Biochemist: How does a nanobody grip a largely helical surface where leucines lie among acidic and basic side chains? That is the problem posed by this putative PIN family toxin from Betaproteobacteria.

Target: MLRLVLDTNVVLDLLYWNDPAAIPLQLGLDCGAARLLCDAACLEELRRVLRLTRFGLDEPAQARLWQRYRDTCEPVATPPAPSHPLPRCKDPDDQKFLELAFAGVADLLVTKDKALLALARRRKALGRLAIVTPAEAGLRLAPAFRPDATETAA

Starting nanobody: QVQLQESGGGLVQAGGSLRLSCAASGRTSSIISMGWFRQAPGKEREFVATIYLGGGYTYYTDSVKGRFTISRDNAKNTVYLQMNSLKPDDTAVYYCAAREQLLKRILRESSYDYWGQGTQVTVSS

In silico complex, binder last:
């Protein structure tokens, strides 16, 4: 079972856009191979983003989507300051996802954002955490819902 | 908006096979996944299997893995459940269900937007 942090755009691919490219990630959640982590800061960013006029959502619809995501997640109490230095994202608004990922002992930070993905090569600084695209996250989860593809190779 | 019609239920001996069909009609373009639930007498409705229409990904409850196969025919908006090695414990009304939204729990009935009327499957010993 992998512990995942999703950036806000990946959350929206699942929550609002219903993007077919996110189906492998959804399958990992459905079969119990993945668990989502959230904290107050990342949930507040989602709340602010859902208010943007481009989504065309009234306040009840915003609240329903926000609550659906929150109820899907395991809550994490992210400390105000990390116990050790974290890699710094060029976009400071995205630093909260790294903070959540370390505080929650995440296995994967799933993102499409180039600024976060640029940190993926910082392996010593990331430790056990991997920063991956949604497609790569799906590949890591695939054995849990397509076991025949890996187990029957012998 | 979407109508689901099951067919293919019936009476079968233990060890036998049945194939269920679920035809979807109406505004089917919004459906992300289709699947099956079942309800035995006196029991709560339980999840059986689902197929995601994008990519053809499938998922099964543990009690049916290796015995049941879910598949689809895109041209006909039809989903099938091939049930092999049937057991008396598989006796239930089987319901087709369809889901329009991700980030809902696959095992919960409330995650599914459309339901069929059900088809009876009876497995005799």
């Amino acid at each position: 079972m992998l512990r995942l942090v999703l950036d806000t755009n990946v959350v929206l691919d699942l929550l609002y856009w219903n993007d077919p490219a996110a189906i492998p990630l959804q399958l990992g959640l459905d079969c119990g191979a993945a668990r989502l982590l959230c904290d107050a800061a990342c949930l507040e960013e989602l709340r602010r983003v859902l208010r943007l006029t481009r989504f065309g959502l009234d306040e009840p619809a915003q609240a329903r989507l926000w609550q659906r995501y929150r109820d899907t997640c395991e809550p994490v109490a992210t400390p105000p300051a990390p116990s050790h230095p974290l890699p710094r994202c060029k976009d400071p608004d995205d630093q909260k996802f790294l903070e959540l990922a370390f505080a929650g002992v995440a296995d994967l930070l799933v993102t499409k954002d180039k600024a976060l993905l640029a940190l993926a090569r910082r392996r010593k600084a990331l430790g056990r955490l991997a920063i991956v695209t949604p497609a790569e996250a799906g590949l890591r989860l695939a054995p849990a819902f397509r076991p025949d593809a890996t187990e029957t190779a012998a | 908006q979407v109508q689901l019609q099951e067919s293919g239920g019936g009476l079968v001996q233990a060890g036998g096979s049945l194939r269920l069909s679920c035809a979807a009609s109406g505004r089917t373009s919004s459906i992300i996944s289709m699947g099956w639930f079942r309800q035995a007498p006196g029991k709560e409705r339980e999840f059986v299997a689902t197929i995601y229409l994008g990519g053809g990904y499938t998922y099964y409850t543990d009690s049916v893995k290796g015995r049941f196969t879910i598949s689809r025919d895109n041209a006909k908006n039809t989903v099938y459940l091939q049930m092999n090695s049937l057991k008396p414990d598989d006796t239930a009304v089987y319901y087709c269900a369809a889901r329009e939204q991700l980030l809902k729990r696959i095992l919960r009935e409330s995650s599914y937007d459309y339901w069929g009327q059900g088809t009876q499957v009876t497995v005799s010993s």

Structural biologist: It has to cover the greasy parts while accommodating the charges. All structures here are computed, and each effect on binding comes from calculation rather than experiment. Numbering runs sequentially along each chain, not by an antibody scheme.

Biochemist: What does the nanobody's Leu103 to Met do in CDR3?

Structural biologist: Predicted binding is essentially unchanged, so Leu stays. Both side chains rest against the target's Leu14 and Leu15. Met also reaches Arg68, Tyr69 and Thr72, without evident benefit.

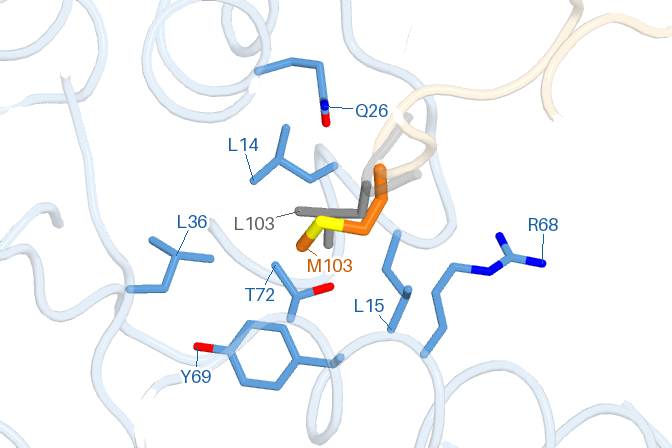
Leu103 to Met near the target's Leu14, Leu15 and Tyr69, with the old side chain gray, the new orange and target residues blue. Only one of the repeated predictions is pictured each time, with dashes for its possible hydrogen bonds; only those that persist from model to model count as bonds in the text.

Biochemist: And Tyr57 to Arg, in CDR2?

Structural biologist: That is predicted to diminish binding. Tyrosine covers the target's Ile23, Pro24, Leu27 and Phe145, a nonpolar patch that probably suits a charged group poorly. The variant cannot be placed reliably, so its contacts are uncertain.

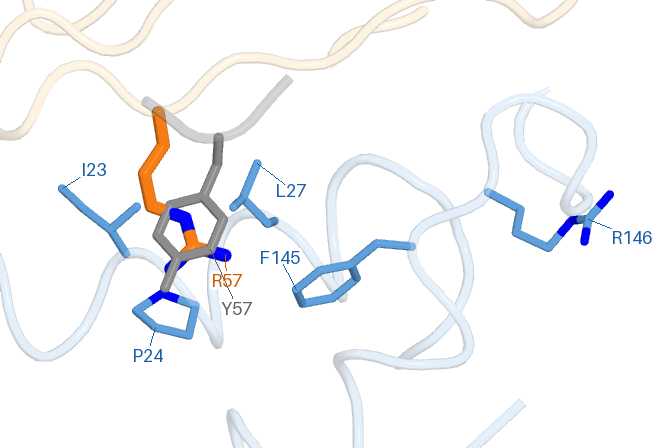
Tyr57 to Arg, with the target's Ile23, Pro24, Leu27 and Phe145.

Biochemist: What about Arg105 to Leu, in CDR3?

Structural biologist: Modelled binding holds level, and the starting design stands. Arginine has no stable contact with the target, and leucine only grazes its Asp30.

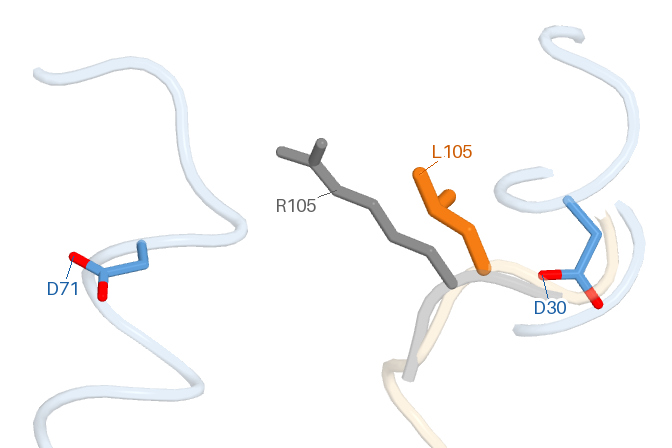
Arg105 to Leu, with the target's Asp30 and Asp71.

Biochemist: And Arg105 to Pro?

Structural biologist: Proline is predicted to boost binding, making this the best design so far. It merely brushes the target's Asp30, as leucine does, so contacts don't explain the gain. Its ring restricts the backbone and may steady the loop.

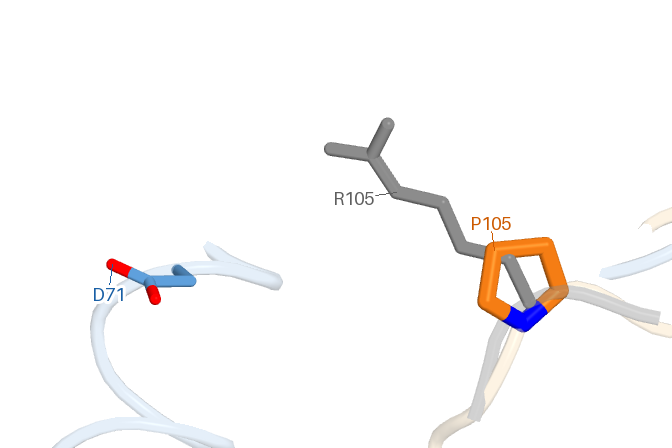
Arg105 to Pro, with the target's Asp71.

Biochemist: With Pro105 in place, what does Arg99 to Lys do in CDR3?

Structural biologist: It is predicted to boost binding greatly, and is carried forward. Arg99 initially forms a salt bridge with the target's Asp30, but by now only skims Asp30 and Gln26. Lysine has no lasting contact.

Elsewhere, the nanobody's Leu102 gains packing against the target's Ala22 and Ile23, and Leu103 trades a backbone hydrogen bond to Gln26 for one to Leu14. Tyr52 loses its hydrogen bond to the target's Asp30, and Gln101 its packing against Arg68. The smaller side chain perhaps lets CDR3 settle more favorably.

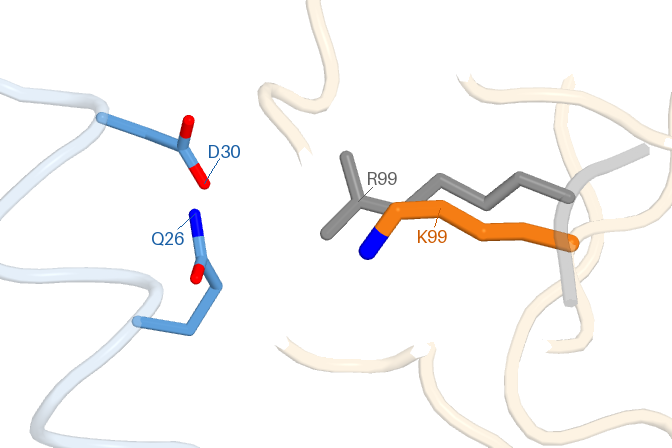
Arg99 to Lys, with the target's Gln26 and Asp30.

Biochemist: How does Thr58 to Ser fare in CDR2?

Structural biologist: The prediction hardly moves, so Thr remains. Both lightly touch the target's Phe145, and serine also grazes Pro147. Threonine's methyl group seems dispensable.

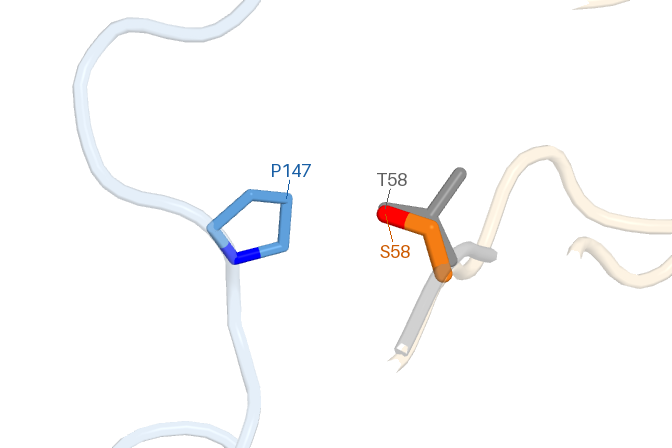
Thr58 to Ser, with the target's Pro147.

Biochemist: What happens with Ile106 to His, in CDR3?

Structural biologist: This substitution is predicted to diminish binding sharply. Isoleucine lies against the target's Asp30 and hydrogen-bonds to it through the backbone. Histidine keeps both interactions and adds a hydrogen bond, so the contacts don't account for the loss. Shielding its polar ring from water may cost more than that bond repays.

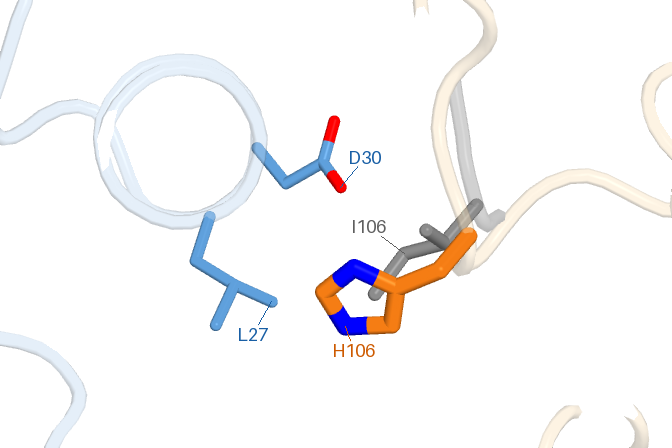
Ile106 to His, with the target's Leu27 and Asp30.

Biochemist: And Tyr57 to Arg, now alongside Lys99 and Pro105?

Structural biologist: Here it is predicted to diminish binding severely. Tyrosine spans the target's Ile23, Pro24, Leu27, Phe145 and Arg146, whereas arginine retains only Leu27. The nanobody's Tyr59 also picks up Leu27, apparently too little to replace the ring's coverage.

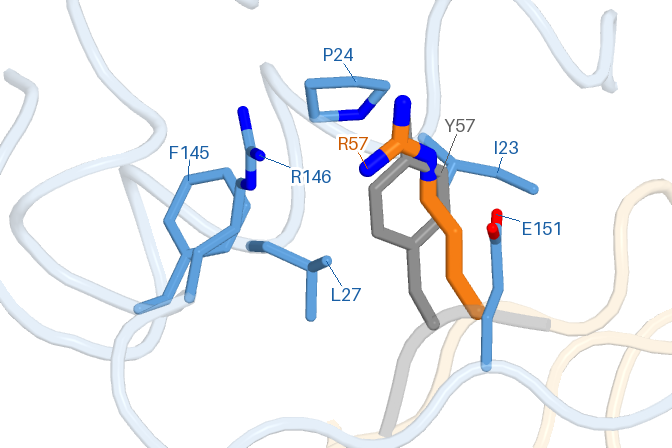
Tyr57 to Arg, with the target's Ile23, Pro24, Leu27, Phe145 and Arg146.

Biochemist: What about Tyr57 to Val?

Structural biologist: Valine is also predicted to diminish binding, so Tyr stays. Of that target patch, it reaches only Ile23. Being hydrophobic seems insufficient without the breadth of a ring.

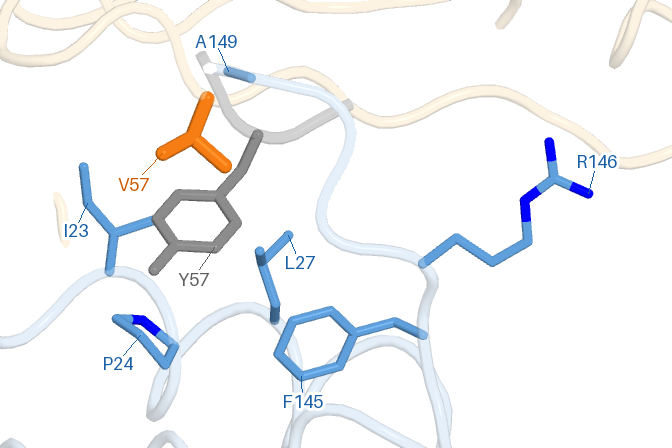
Tyr57 to Val, with the target's Ile23, Pro24, Leu27 and Phe145.

Biochemist: Take Gly54 to Ala in CDR2, together with Leu107 to Lys in CDR3.

Structural biologist: The pair is predicted to boost binding and becomes the best design so far. Glycine skims the target's Pro20 and Ile23, while alanine's methyl sits against Pro20. Leu107 has no persistent contact, and lysine just reaches the target's Asp30. Added packing or charge attraction could help, but neither substitution can be credited alone.

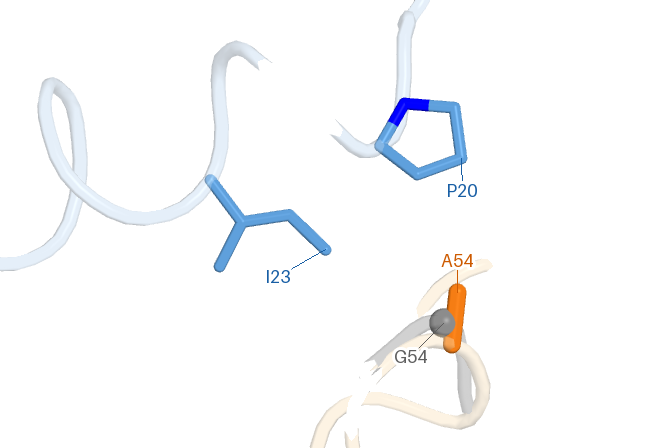
Gly54 to Ala, with the target's Pro20 and Ile23.

Biochemist: And Asp113 to Asn, in CDR3?

Structural biologist: Binding is predicted to stay much the same, so Asp remains. Neither residue engages the target. The nanobody's Gln101 loses its hydrogen bond to the target's Arg68, suggesting that bond matters little.

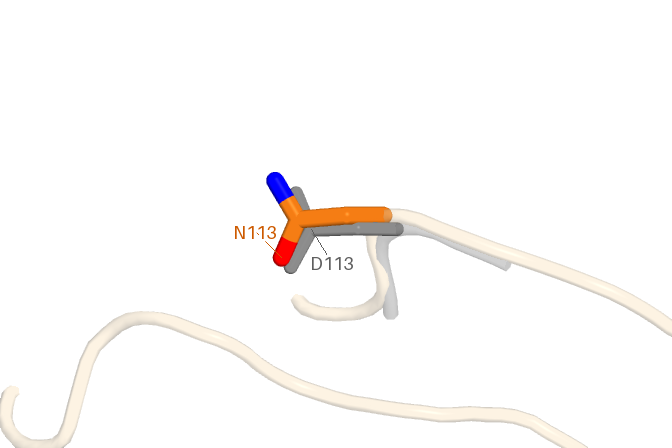
Asp113 to Asn, with no target residue close enough to draw.

Biochemist: What comes of Tyr59 to Gln in CDR2, with Gln101 to Tyr in CDR3?

Structural biologist: Together they are predicted to diminish binding, and neither is kept. Tyr59 lies against the target's Cys31, while its replacement meets Leu27 instead. At 101, the hydrogen bond to the target's Arg68 gives way to glancing contacts with Asn18 and Arg68. Either substitution could be responsible.

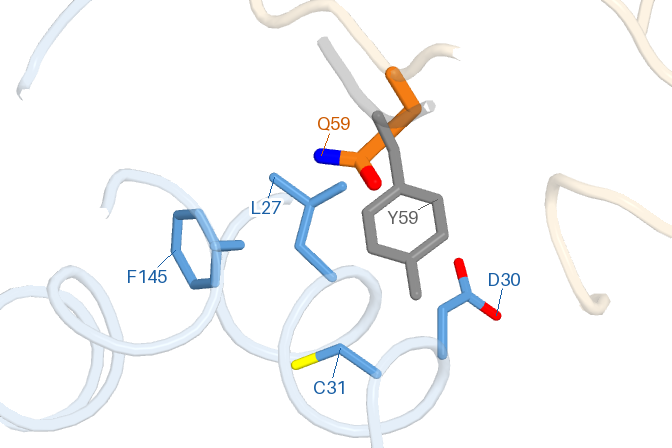
Tyr59 to Gln, with the target's Leu27, Asp30 and Cys31.

Biochemist: How about Arg108 to Ser, in CDR3?

Structural biologist: It makes no appreciable difference to predicted binding, and Arg stays. Neither side chain holds a contact with the target, which fits that indifference.

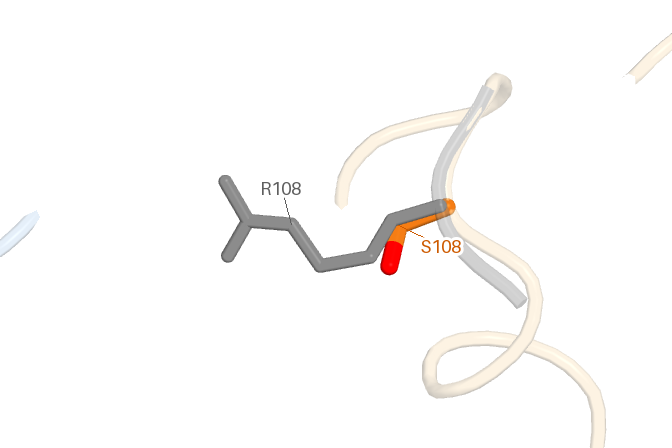
Arg108 to Ser, with no target residue near enough to show.

Biochemist: And Leu102 to Ser combined with Ile106 to Leu?

Structural biologist: That variant is predicted to diminish binding markedly. Leu102 nestles among the target's Leu14, Asn18, Ala22, Ile23 and Gln26, with a backbone hydrogen bond to Asn18. Serine offers only a hydrogen bond to Leu14's backbone. Leu106 retains the target's Asp30 and adds Cys31.

The nanobody shifts, gaining CDR2 contacts but losing CDR3 backbone hydrogen bonds to the target's Asn18 and Gln26, along with packing against Tyr69. Losing Leu102's bulk is a plausible cause, though the substitutions are not separated.

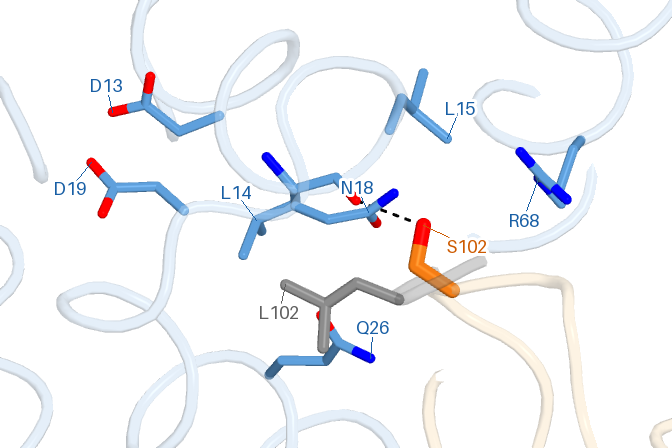
Leu102 to Ser, with the target's Leu14, Asn18 and Gln26.

Biochemist: What does Lys104 to Gly do in CDR3?

Structural biologist: It is predicted to diminish binding steeply. Lysine lies along the target's Arg68 despite their like charges. Glycine preserves the backbone hydrogen bond to the target's Gln26 but loses that packing. The lysine's hydrocarbon stretch may outweigh the repulsion, or glycine may loosen the loop.

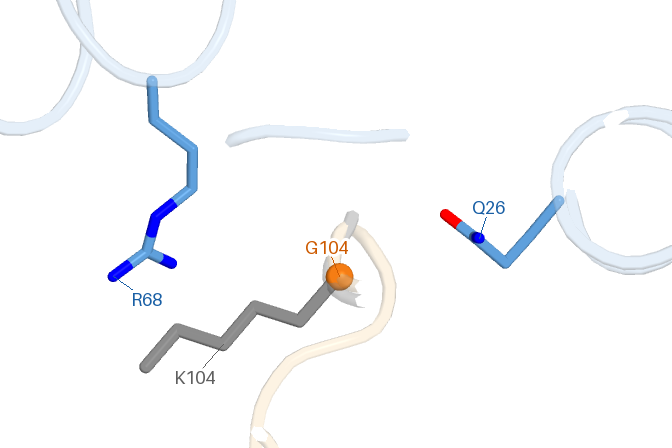
Lys104 to Gly, with the target's Gln26 and Arg68.

Biochemist: And Leu103 to Thr with Ile106 to Asp?

Structural biologist: These are predicted to diminish binding heavily, and no trustworthy pose emerges. Leu103 ordinarily meets the target's Leu14, Leu15 and Tyr69, and Ile106 its Asp30. Threonine would offer less nonpolar surface and aspartate would put acid beside acid, but their separate effects are unknown.

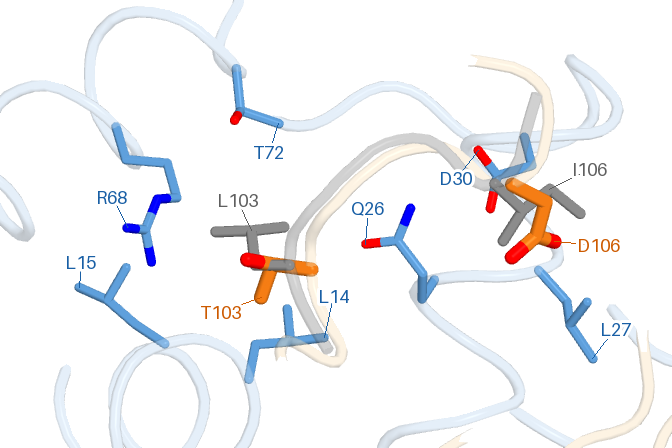
Leu103 to Thr and Ile106 to Asp, overlaid on the earlier design's pose, with the target's Leu14, Leu15 and Asp30.

Biochemist: Which design is best overall?

Structural biologist: The one carrying Ala54, Lys99, Pro105 and Lys107. Its interface is confidently modelled, and it is predicted to bind far better than the start.

Final nanobody: QVQLQESGGGLVQAGGSLRLSCAASGRTSSIISMGWFRQAPGKEREFVATIYLAGGYTYYTDSVKGRFTISRDNAKNTVYLQMNSLKPDDTAVYYCAAKEQLLKPIKRESSYDYWGQGTQVTVSS

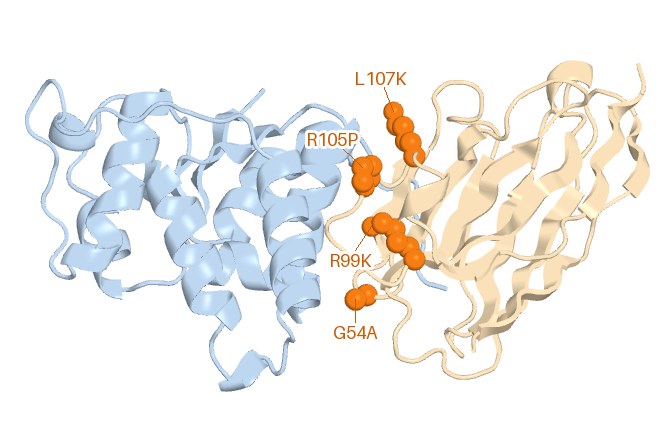
The final complex, with the target pale blue, the nanobody pale orange and the changed side chains as orange spheres.

Biochemist: So what does this target want from a binder?

Structural biologist: The predictions favor a broad aromatic side chain at nanobody position 57, beside Tyr52, covering the target's Ile23 and Leu27. In CDR3 they favor Leu102 and Leu or Met at 103 around the target's Leu14, Lys104 along Arg68, and Ile106 against Asp30. Backbone hydrogen bonds to the target's Asn18, Gln26 and Asp30 complete the grip.

Lys99 and Pro105 are favored despite little direct contact, as is the pairing of Ala54 with Lys107. The predictions argue against Arg or Val at 57, Gly at 104 and His at 106 and, less certainly because those substitutions come in pairs, against small polar residues at 102 or 103, Asp at 106, and replacing Tyr59 and Gln101 together.